Client: Which surface of the addiction module toxin RelE, from the Patescibacteria group, does this antibody Fv cover?

Target: MKVILTKHAEEKLKRKDIKKFKITKRKLRKFLENPRSRSKTKYGNFAVVDQIDQEHDVRIIYDIIEVGIKVITFHIARKQRYK

Starting Fv: VH: QVQLVQSGAEVKKPGSSVKVSCKASGYTFTDYTMHWVRQAPGQGLEWIGYIDPDNGKTEYNQKFKDKATITADESTNTAYMELSSLRSEDTAVYYCARGFQVFFYWGQGTLVTVSS VL: DIQMTQSPSTLSASVGDRVTITCSASSSTDFLHWYQQKPGKAPKLLIYTADRLASGVPARFSGSGSGTEFTLTISSLQPDDFATYYCHQDLGGKYTFGQGTKVEVK

Modelled complex:
Amino acid sequence: MKVILTKHAEEKLKRKDIKKFKITKRKLRKFLENPRSRSKTKYGNFAVVDQIDQEHDVRIIYDIIEVGIKVITFHIARKQRYK
Amino acid sequence: QVQLVQSGAEVKKPGSSVKVSCKASGYTFTDYTMHWVRQAPGQGLEWIGYIDPDNGKTEYNQKFKDKATITADESTNTAYMELSSLRSEDTAVYYCARGFQVFFYWGQGTLVTVSS
Amino acid sequence: DIQMTQSPSTLSASVGDRVTITCSASSSTDFLHWYQQKPGKAPKLLIYTADRLASGVPARFSGSGSGTEFTLTISSLQPDDFATYYCHQDLGGKYTFGQGTKVEVK
């Protein structure tokens, strides 16, 4: 599965607060291949959510395009323990 | 530019097997999953399964789990589907299709006819 | 497993008609796609993710819907549009097609 990142998503991967989670283009690809959950956003693109470590999840916002999967952005958040 | 070219039509006897090929060009073969879809005469489309050529992982529709075996050869950019223990009900056109979630590109189809 | 039911199974229409085909899912699905197939040819992607037009597909084709109900619309039928149309869903890595809708000359 070919994965393309927006300039925003590529720059986000380089941020210090993101680098500590060791998120790479390859890891984003793996999350997109076997997501824990997948949904459509209110903007018409798509979201997958998966666990990146014991305390955190990643939410990846993506589109499907003819050449592959386009990662628009992603967010890291603490896991919701009581839901 | 993206092309999926399938092997020619086959006529087989019941109980035999057949191996259909799908040669890919115009893209990096290991970047995409390859799916197989069948269409029996006068019928609709049925998904059979896929292979990820990057790691050899396969998934199958349970209906075809004991019928079909999907493989890929990176050196020739070719995916294969083998059908075993052929019966008349296996008579169909078999398509390869490239995609993940959505099939943007399809092969031309391979007619497999099973008759005595 | 999600079952996809298309309506109608066959539709007789004339050039210039507005054609609407529906696809109903047995339970909510994430993504729905539409393909066109002409006799002796492979399917061709028309609409993906319910409402997005594939590259090179004429603007007279459109899609809509969410959850369990989806439609494909041809605003003004052309001679090239007489074909069979399939919906397709991909929930949880499982792929199912509707049974097809044949659009034929009235």

Consultant: It spans the N-terminus, a helix end around E33, strands carrying R38, F46 and I64, and the loop around E66. HC and LC mark the binder's heavy and light chain residues, numbered sequentially along each chain; unmarked residues are the target's. All structures and binding effects here come from computation, not measurement. Each trial is compared with the best design so far, the reference.

Client: What does the first trial, LC F31Y, do?

Consultant: Predicted binding is about level, so the reference stays. The CDR-L1 ring still rests on R38 and F46 and adds a hydrogen bond to R38, while HC F104 loses touch with I64.

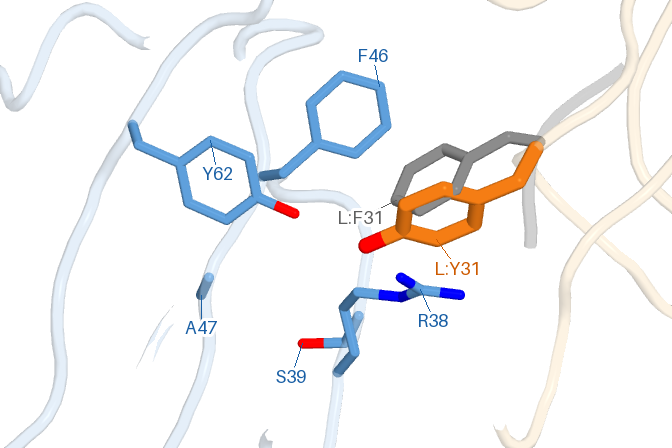
LC F31Y near R38, F46 and Y62, with the old side chain gray, the new one orange and target residues blue. Dashes in these pictures mark polar contacts in a single prediction; the description keeps to bonds found in a majority of the models.

Client: And HC D31P with HC V102A?

Consultant: A predicted loss, with no reliable pose. HC D31 made backbone hydrogen bonds with M1 and K2, and HC V102 lay against I64. Proline lacks a backbone NH and alanine offers less hydrophobic surface, so either could be responsible.

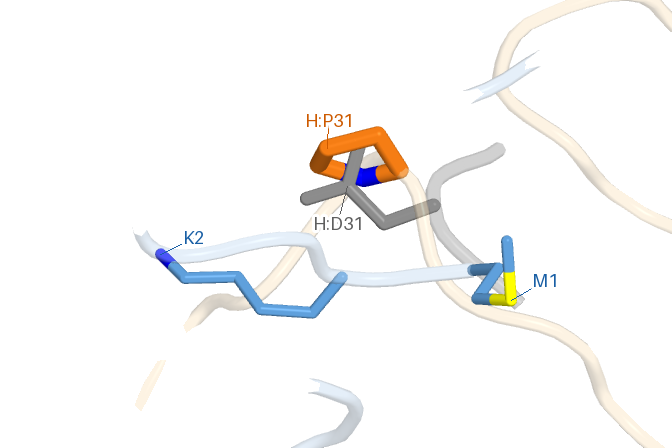
HC D31P beside M1 and K2.

Client: What about HC T33G?

Consultant: The prediction hardly moves, and the change is dropped. Neither residue makes a steady target contact from this CDR-H1 position.

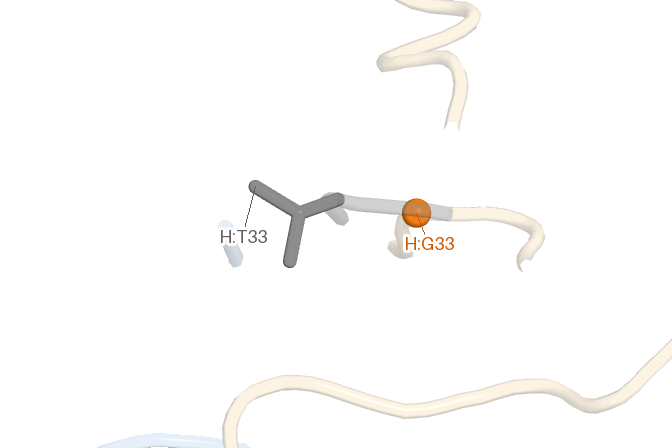
HC T33G, with no target residue near enough to draw.

Client: How do HC D31Q and HC G99L fare?

Consultant: They bring a predicted gain and become the reference. The pose shifts: HC Q31 gives up aspartate's bonds to M1 and K2 to lie against R29 and hydrogen-bond with it. HC Y32 moves from K2 and V67 to R29, and HC T33 now bonds to E33. HC L99 only grazes E33, where glycine had no steady contact. Better engagement of the helix may explain the gain, but neither change can be credited alone.

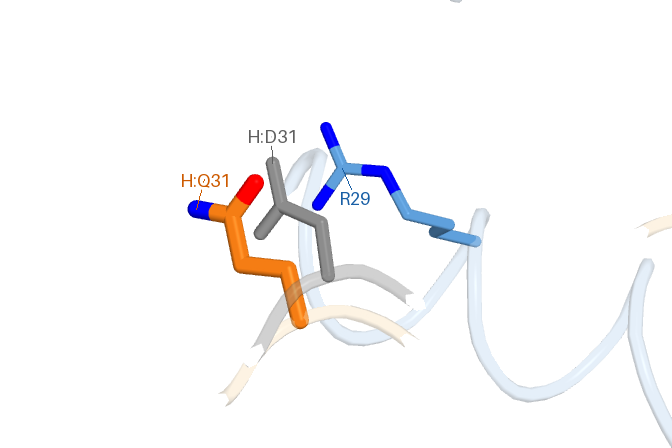
HC D31Q by R29, with the old binder laid onto the new pose.

Client: What happens with HC F100N, LC F31Y and LC R52K?

Consultant: The predicted loss is large, and the placement becomes uncertain. HC F100 nestled among M1, R29, L32 and E33; LC F31 covered R38, S39 and F46; LC R52 engaged G44, F46 and D63. Losing a hydrophobic ring or arginine's branched tip could each be costly.

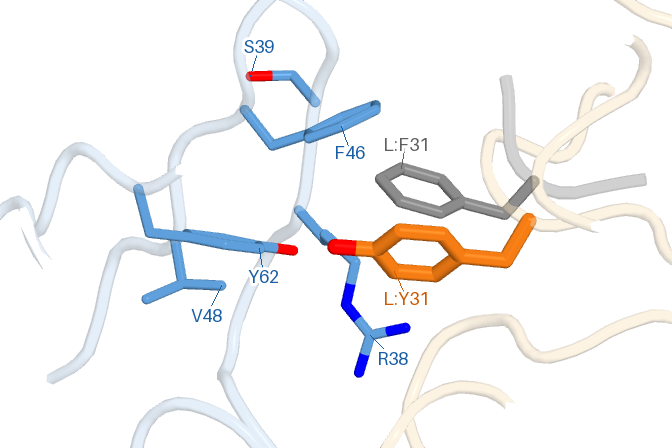
LC F31Y near R38, S39 and F46, overlaid on the earlier pose.

Client: And HC Q101Y alone?

Consultant: It causes a large predicted loss, with no dependable pose. This CDR-H3 glutamine hydrogen-bonded to Y62 and the L32 backbone while lying against Y62 and I69. A bulky ring probably cannot reproduce that fit.

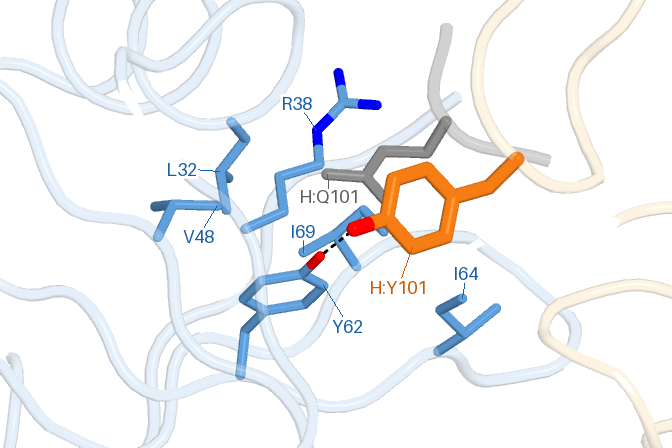
HC Q101Y among L32, Y62 and I69.

Client: What about HC F103W with LC D90W?

Consultant: Predicted binding holds steady, so neither is kept. HC W103 retains phenylalanine's contacts with M1, I64, G68 and I69. LC W90 trades a salt bridge with R38 for packing against P35, S37 and R38, suggesting that the charge is replaceable.

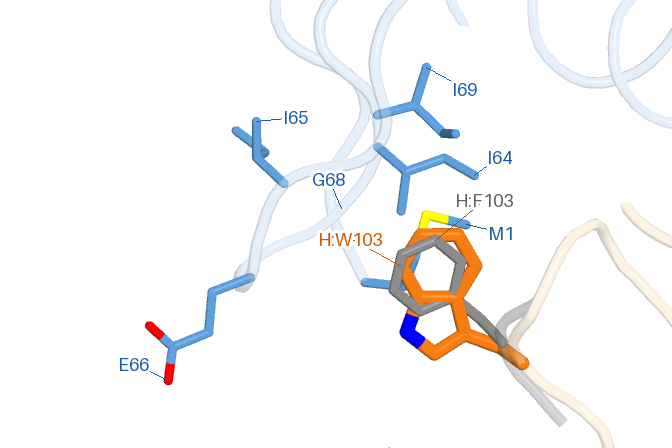
HC F103W beside M1, I64, G68 and I69.

Client: How does HC L99F do?

Consultant: A large predicted loss, leaving the pose unresolved. Leucine only skimmed E33, so contacts don't explain it; the ring might distort CDR-H3.

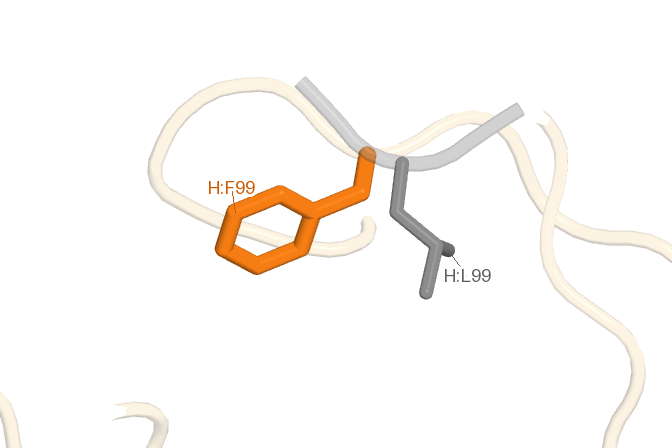
HC L99F, with no target residue in drawing range.

Client: And LC S55G with LC D90S?

Consultant: The pair gives a large predicted loss and no convincing placement. LC S55 brushed E66, and LC D90 paired with R38. Serine supplies neither aspartate's charge nor tryptophan's broad surface, though glycine could also loosen CDR-L2.

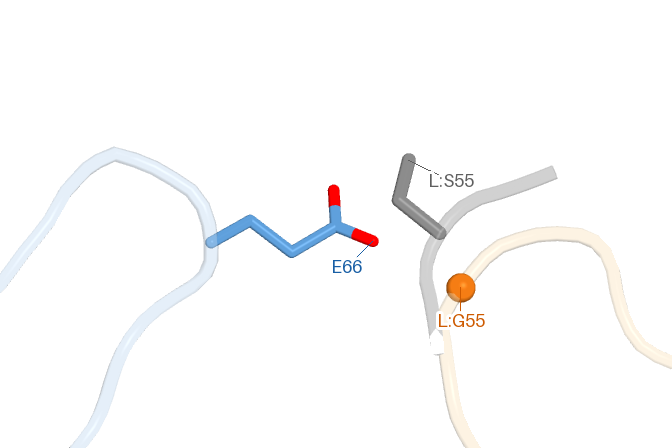
LC S55G near E66.

Client: What does HC T33G do on the current reference?

Consultant: Here it yields a predicted gain and is carried forward. Glycine keeps the backbone hydrogen bond to E33 but sheds threonine's side-chain bond and packing. HC E59 gains a bond to N34, while HC Q31 loses its bond to R29. Removing the side chain may ease the fit against the helix, which would explain why it mattered little before the pose shifted.

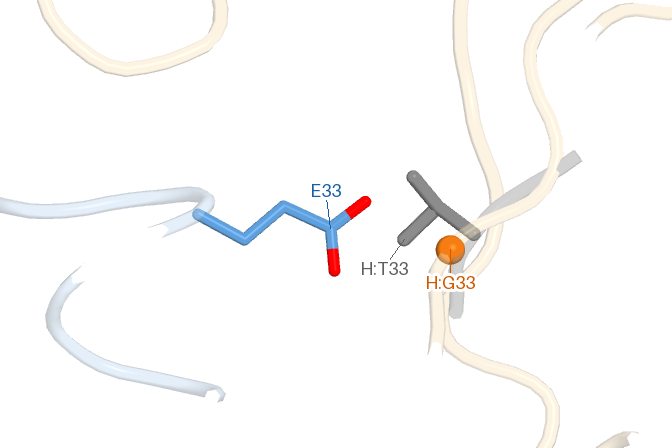
HC T33G beside E33.

Client: What about HC Q31D, HC G33T and HC L99A together?

Consultant: They produce a large predicted loss, without a trustworthy pose. HC Q31 lay on R29, HC G33 bonded to E33, and HC L99 grazed it. Restoring threonine undoes the previous gain, but each change's share is unknown.

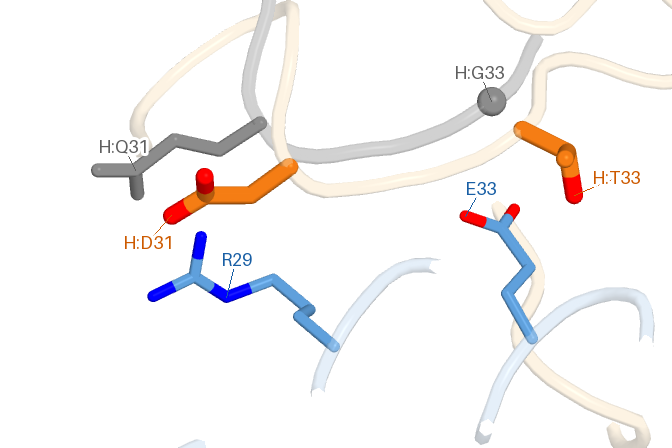
HC Q31D and HC G33T near R29 and E33, overlaid on the earlier pose.

Client: And HC F100S, LC R52K and LC S55R?

Consultant: Another large predicted loss, with the placement in doubt. HC F100 filled a patch including M1, V3, L32 and I69, which serine is probably too small and polar to cover. LC R52's salt bridge to D63 and LC S55's hydrogen bond to E66 are also at stake, so the blame cannot be divided.

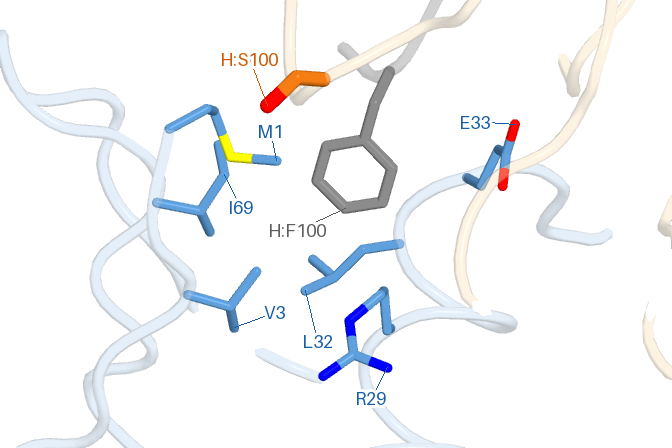
HC F100S among M1, V3, L32 and I69, overlaid on the earlier pose.

Client: How about HC Q101F with HC F103H?

Consultant: The predicted loss is large, and no clear pose emerges. Phenylalanine cannot make HC Q101's side-chain hydrogen bonds, in a network involving L32, R38 and Y62. Histidine brings polarity to HC F103's site by M1, I64 and I69. The earlier tyrosine result suggests the first change could suffice.

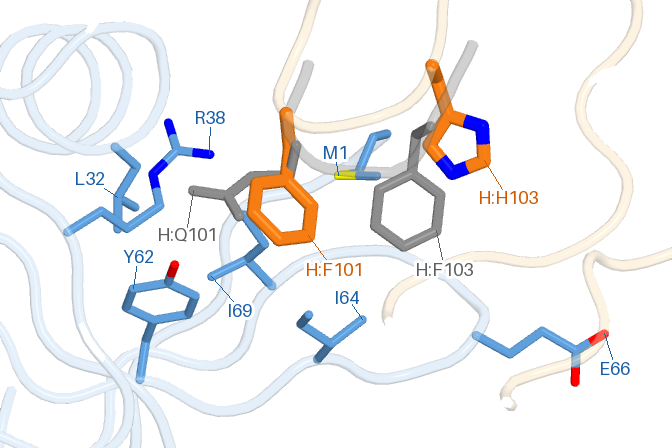
HC Q101F and HC F103H near M1, L32, Y62, I64 and I69.

Client: What follows from HC D52S with LC R52K?

Consultant: A predicted loss. HC S52 reduces a salt bridge with K30 to a hydrogen bond. LC K52 keeps none of arginine's steady contacts with the G44 backbone, F46 or D63, so positive charge alone seems insufficient to hold them. Either change may contribute.

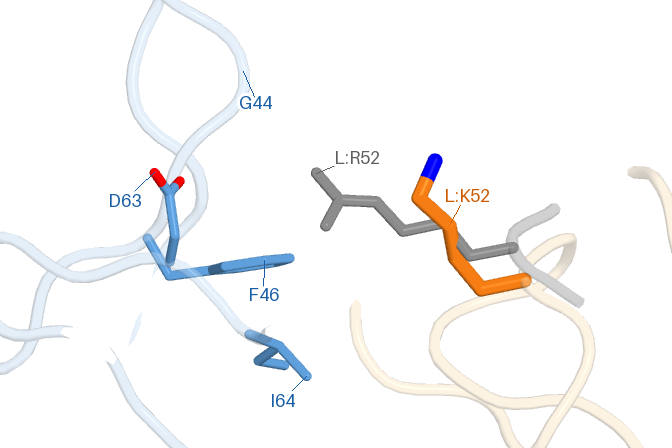
LC R52K near G44, F46 and D63.

Client: And HC Y50D, HC E59N and HC R98W?

Consultant: These also come out as a predicted loss. HC Y50's light touch on N34 and HC E59's hydrogen bond to it both vanish. HC W98 settles against M1, which arginine only grazed, but apparently cannot compensate.

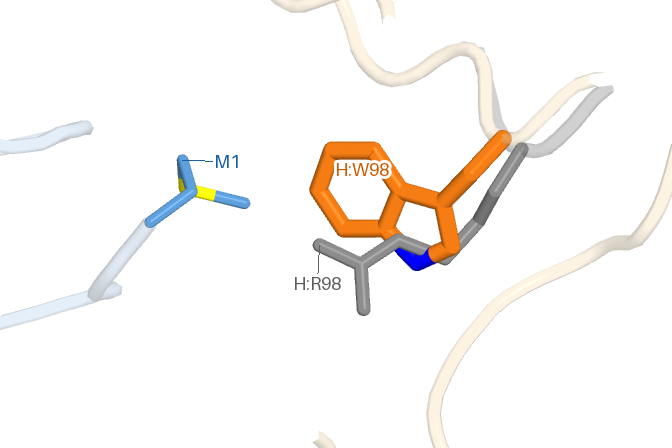
HC R98W beside M1.

Client: What does LC G93A do?

Consultant: There is no clear predicted change, and the reference stands. Glycine skimmed E33, N34 and R38; alanine packs against N34 and adds a backbone hydrogen bond to it. LC D30 loses its bond to the K40 backbone, perhaps offsetting that.

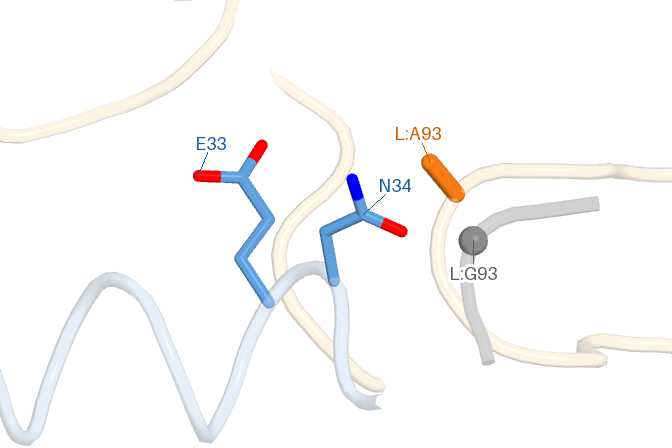
LC G93A near E33 and N34.

Client: And LC F31Y, LC D90N and LC G93A combined?

Consultant: Together they give a predicted gain and form the new reference. LC Y31 keeps R38 and F46, reaches I64 and hydrogen-bonds to Y62. LC N90 gives up the salt bridge, only brushing R38. LC A93 engages N34 and the E33 backbone, while HC H35 gains a bond to E33. The tyrosine and alanine were each neutral alone, on earlier references, so the changes may cooperate, although asparagine's own effect is unknown.

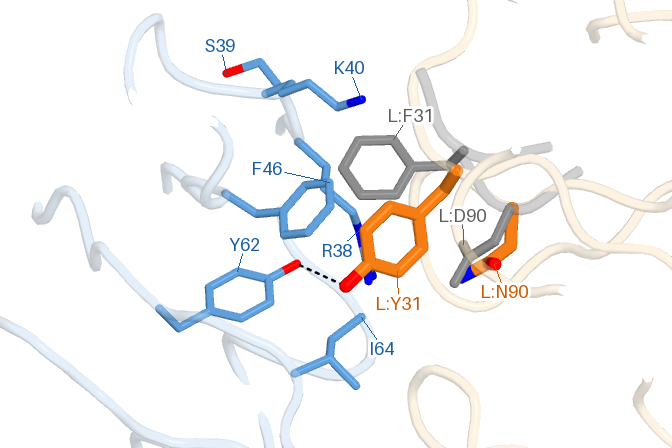
LC F31Y and LC D90N near R38, F46, Y62 and I64.

Client: What about HC Y32F with HC G33L?

Consultant: A large predicted loss, with no secure pose. HC Y32 rested on M1 and R29, and HC G33 bonded to E33 through its backbone. Leucine plausibly crowds a spot where glycine already beat threonine, though the missing tyrosine hydroxyl may matter too.

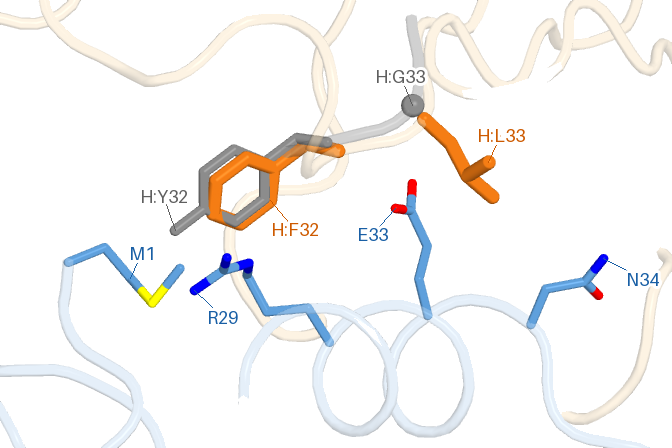
HC Y32F and HC G33L near M1, R29 and E33, overlaid on the earlier pose.

Client: Which design is best overall?

Consultant: The one carrying HC D31Q, HC T33G, HC G99L, LC F31Y, LC D90N and LC G93A. It shows a large predicted gain over the start, with moderate confidence in the modelled interface.

Its sequence: VH: QVQLVQSGAEVKKPGSSVKVSCKASGYTFTQYGMHWVRQAPGQGLEWIGYIDPDNGKTEYNQKFKDKATITADESTNTAYMELSSLRSEDTAVYYCARLFQVFFYWGQGTLVTVSS VL: DIQMTQSPSTLSASVGDRVTITCSASSSTDYLHWYQQKPGKAPKLLIYTADRLASGVPARFSGSGSGTEFTLTISSLQPDDFATYYCHQNLGAKYTFGQGTKVEVK

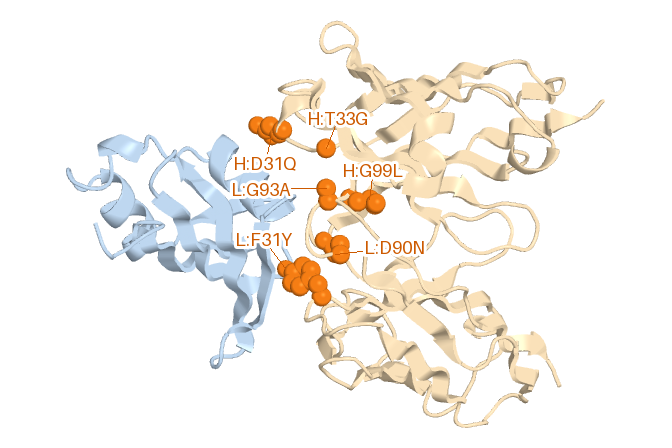
The final complex, with the target pale blue, the binder pale orange and changed side chains as orange spheres.

Client: So what does this target want from a binder?

Consultant: The predictions favor hydrophobic rings at HC F100 and HC F103 over the patch around M1, L32 and I69, with HC Q101 hydrogen-bonding to L32 and Y62. Along the helix, they favor HC Q31 and HC Y32 against R29, tiny HC G33 beside E33, and acidic HC D52 and HC D54 facing K30 and R26. Across the strands, they favor LC R52 pairing with D63 and LC Y31 reaching Y62, the latter alongside LC N90 and LC A93. A salt bridge to R38 appears optional.

The clearest things to avoid are aromatic rings in place of HC L99 or HC Q101. Small polar replacements for HC F100, bulk at HC G33 and lysine for LC R52 also look unfavorable, though that evidence comes mostly from combined changes.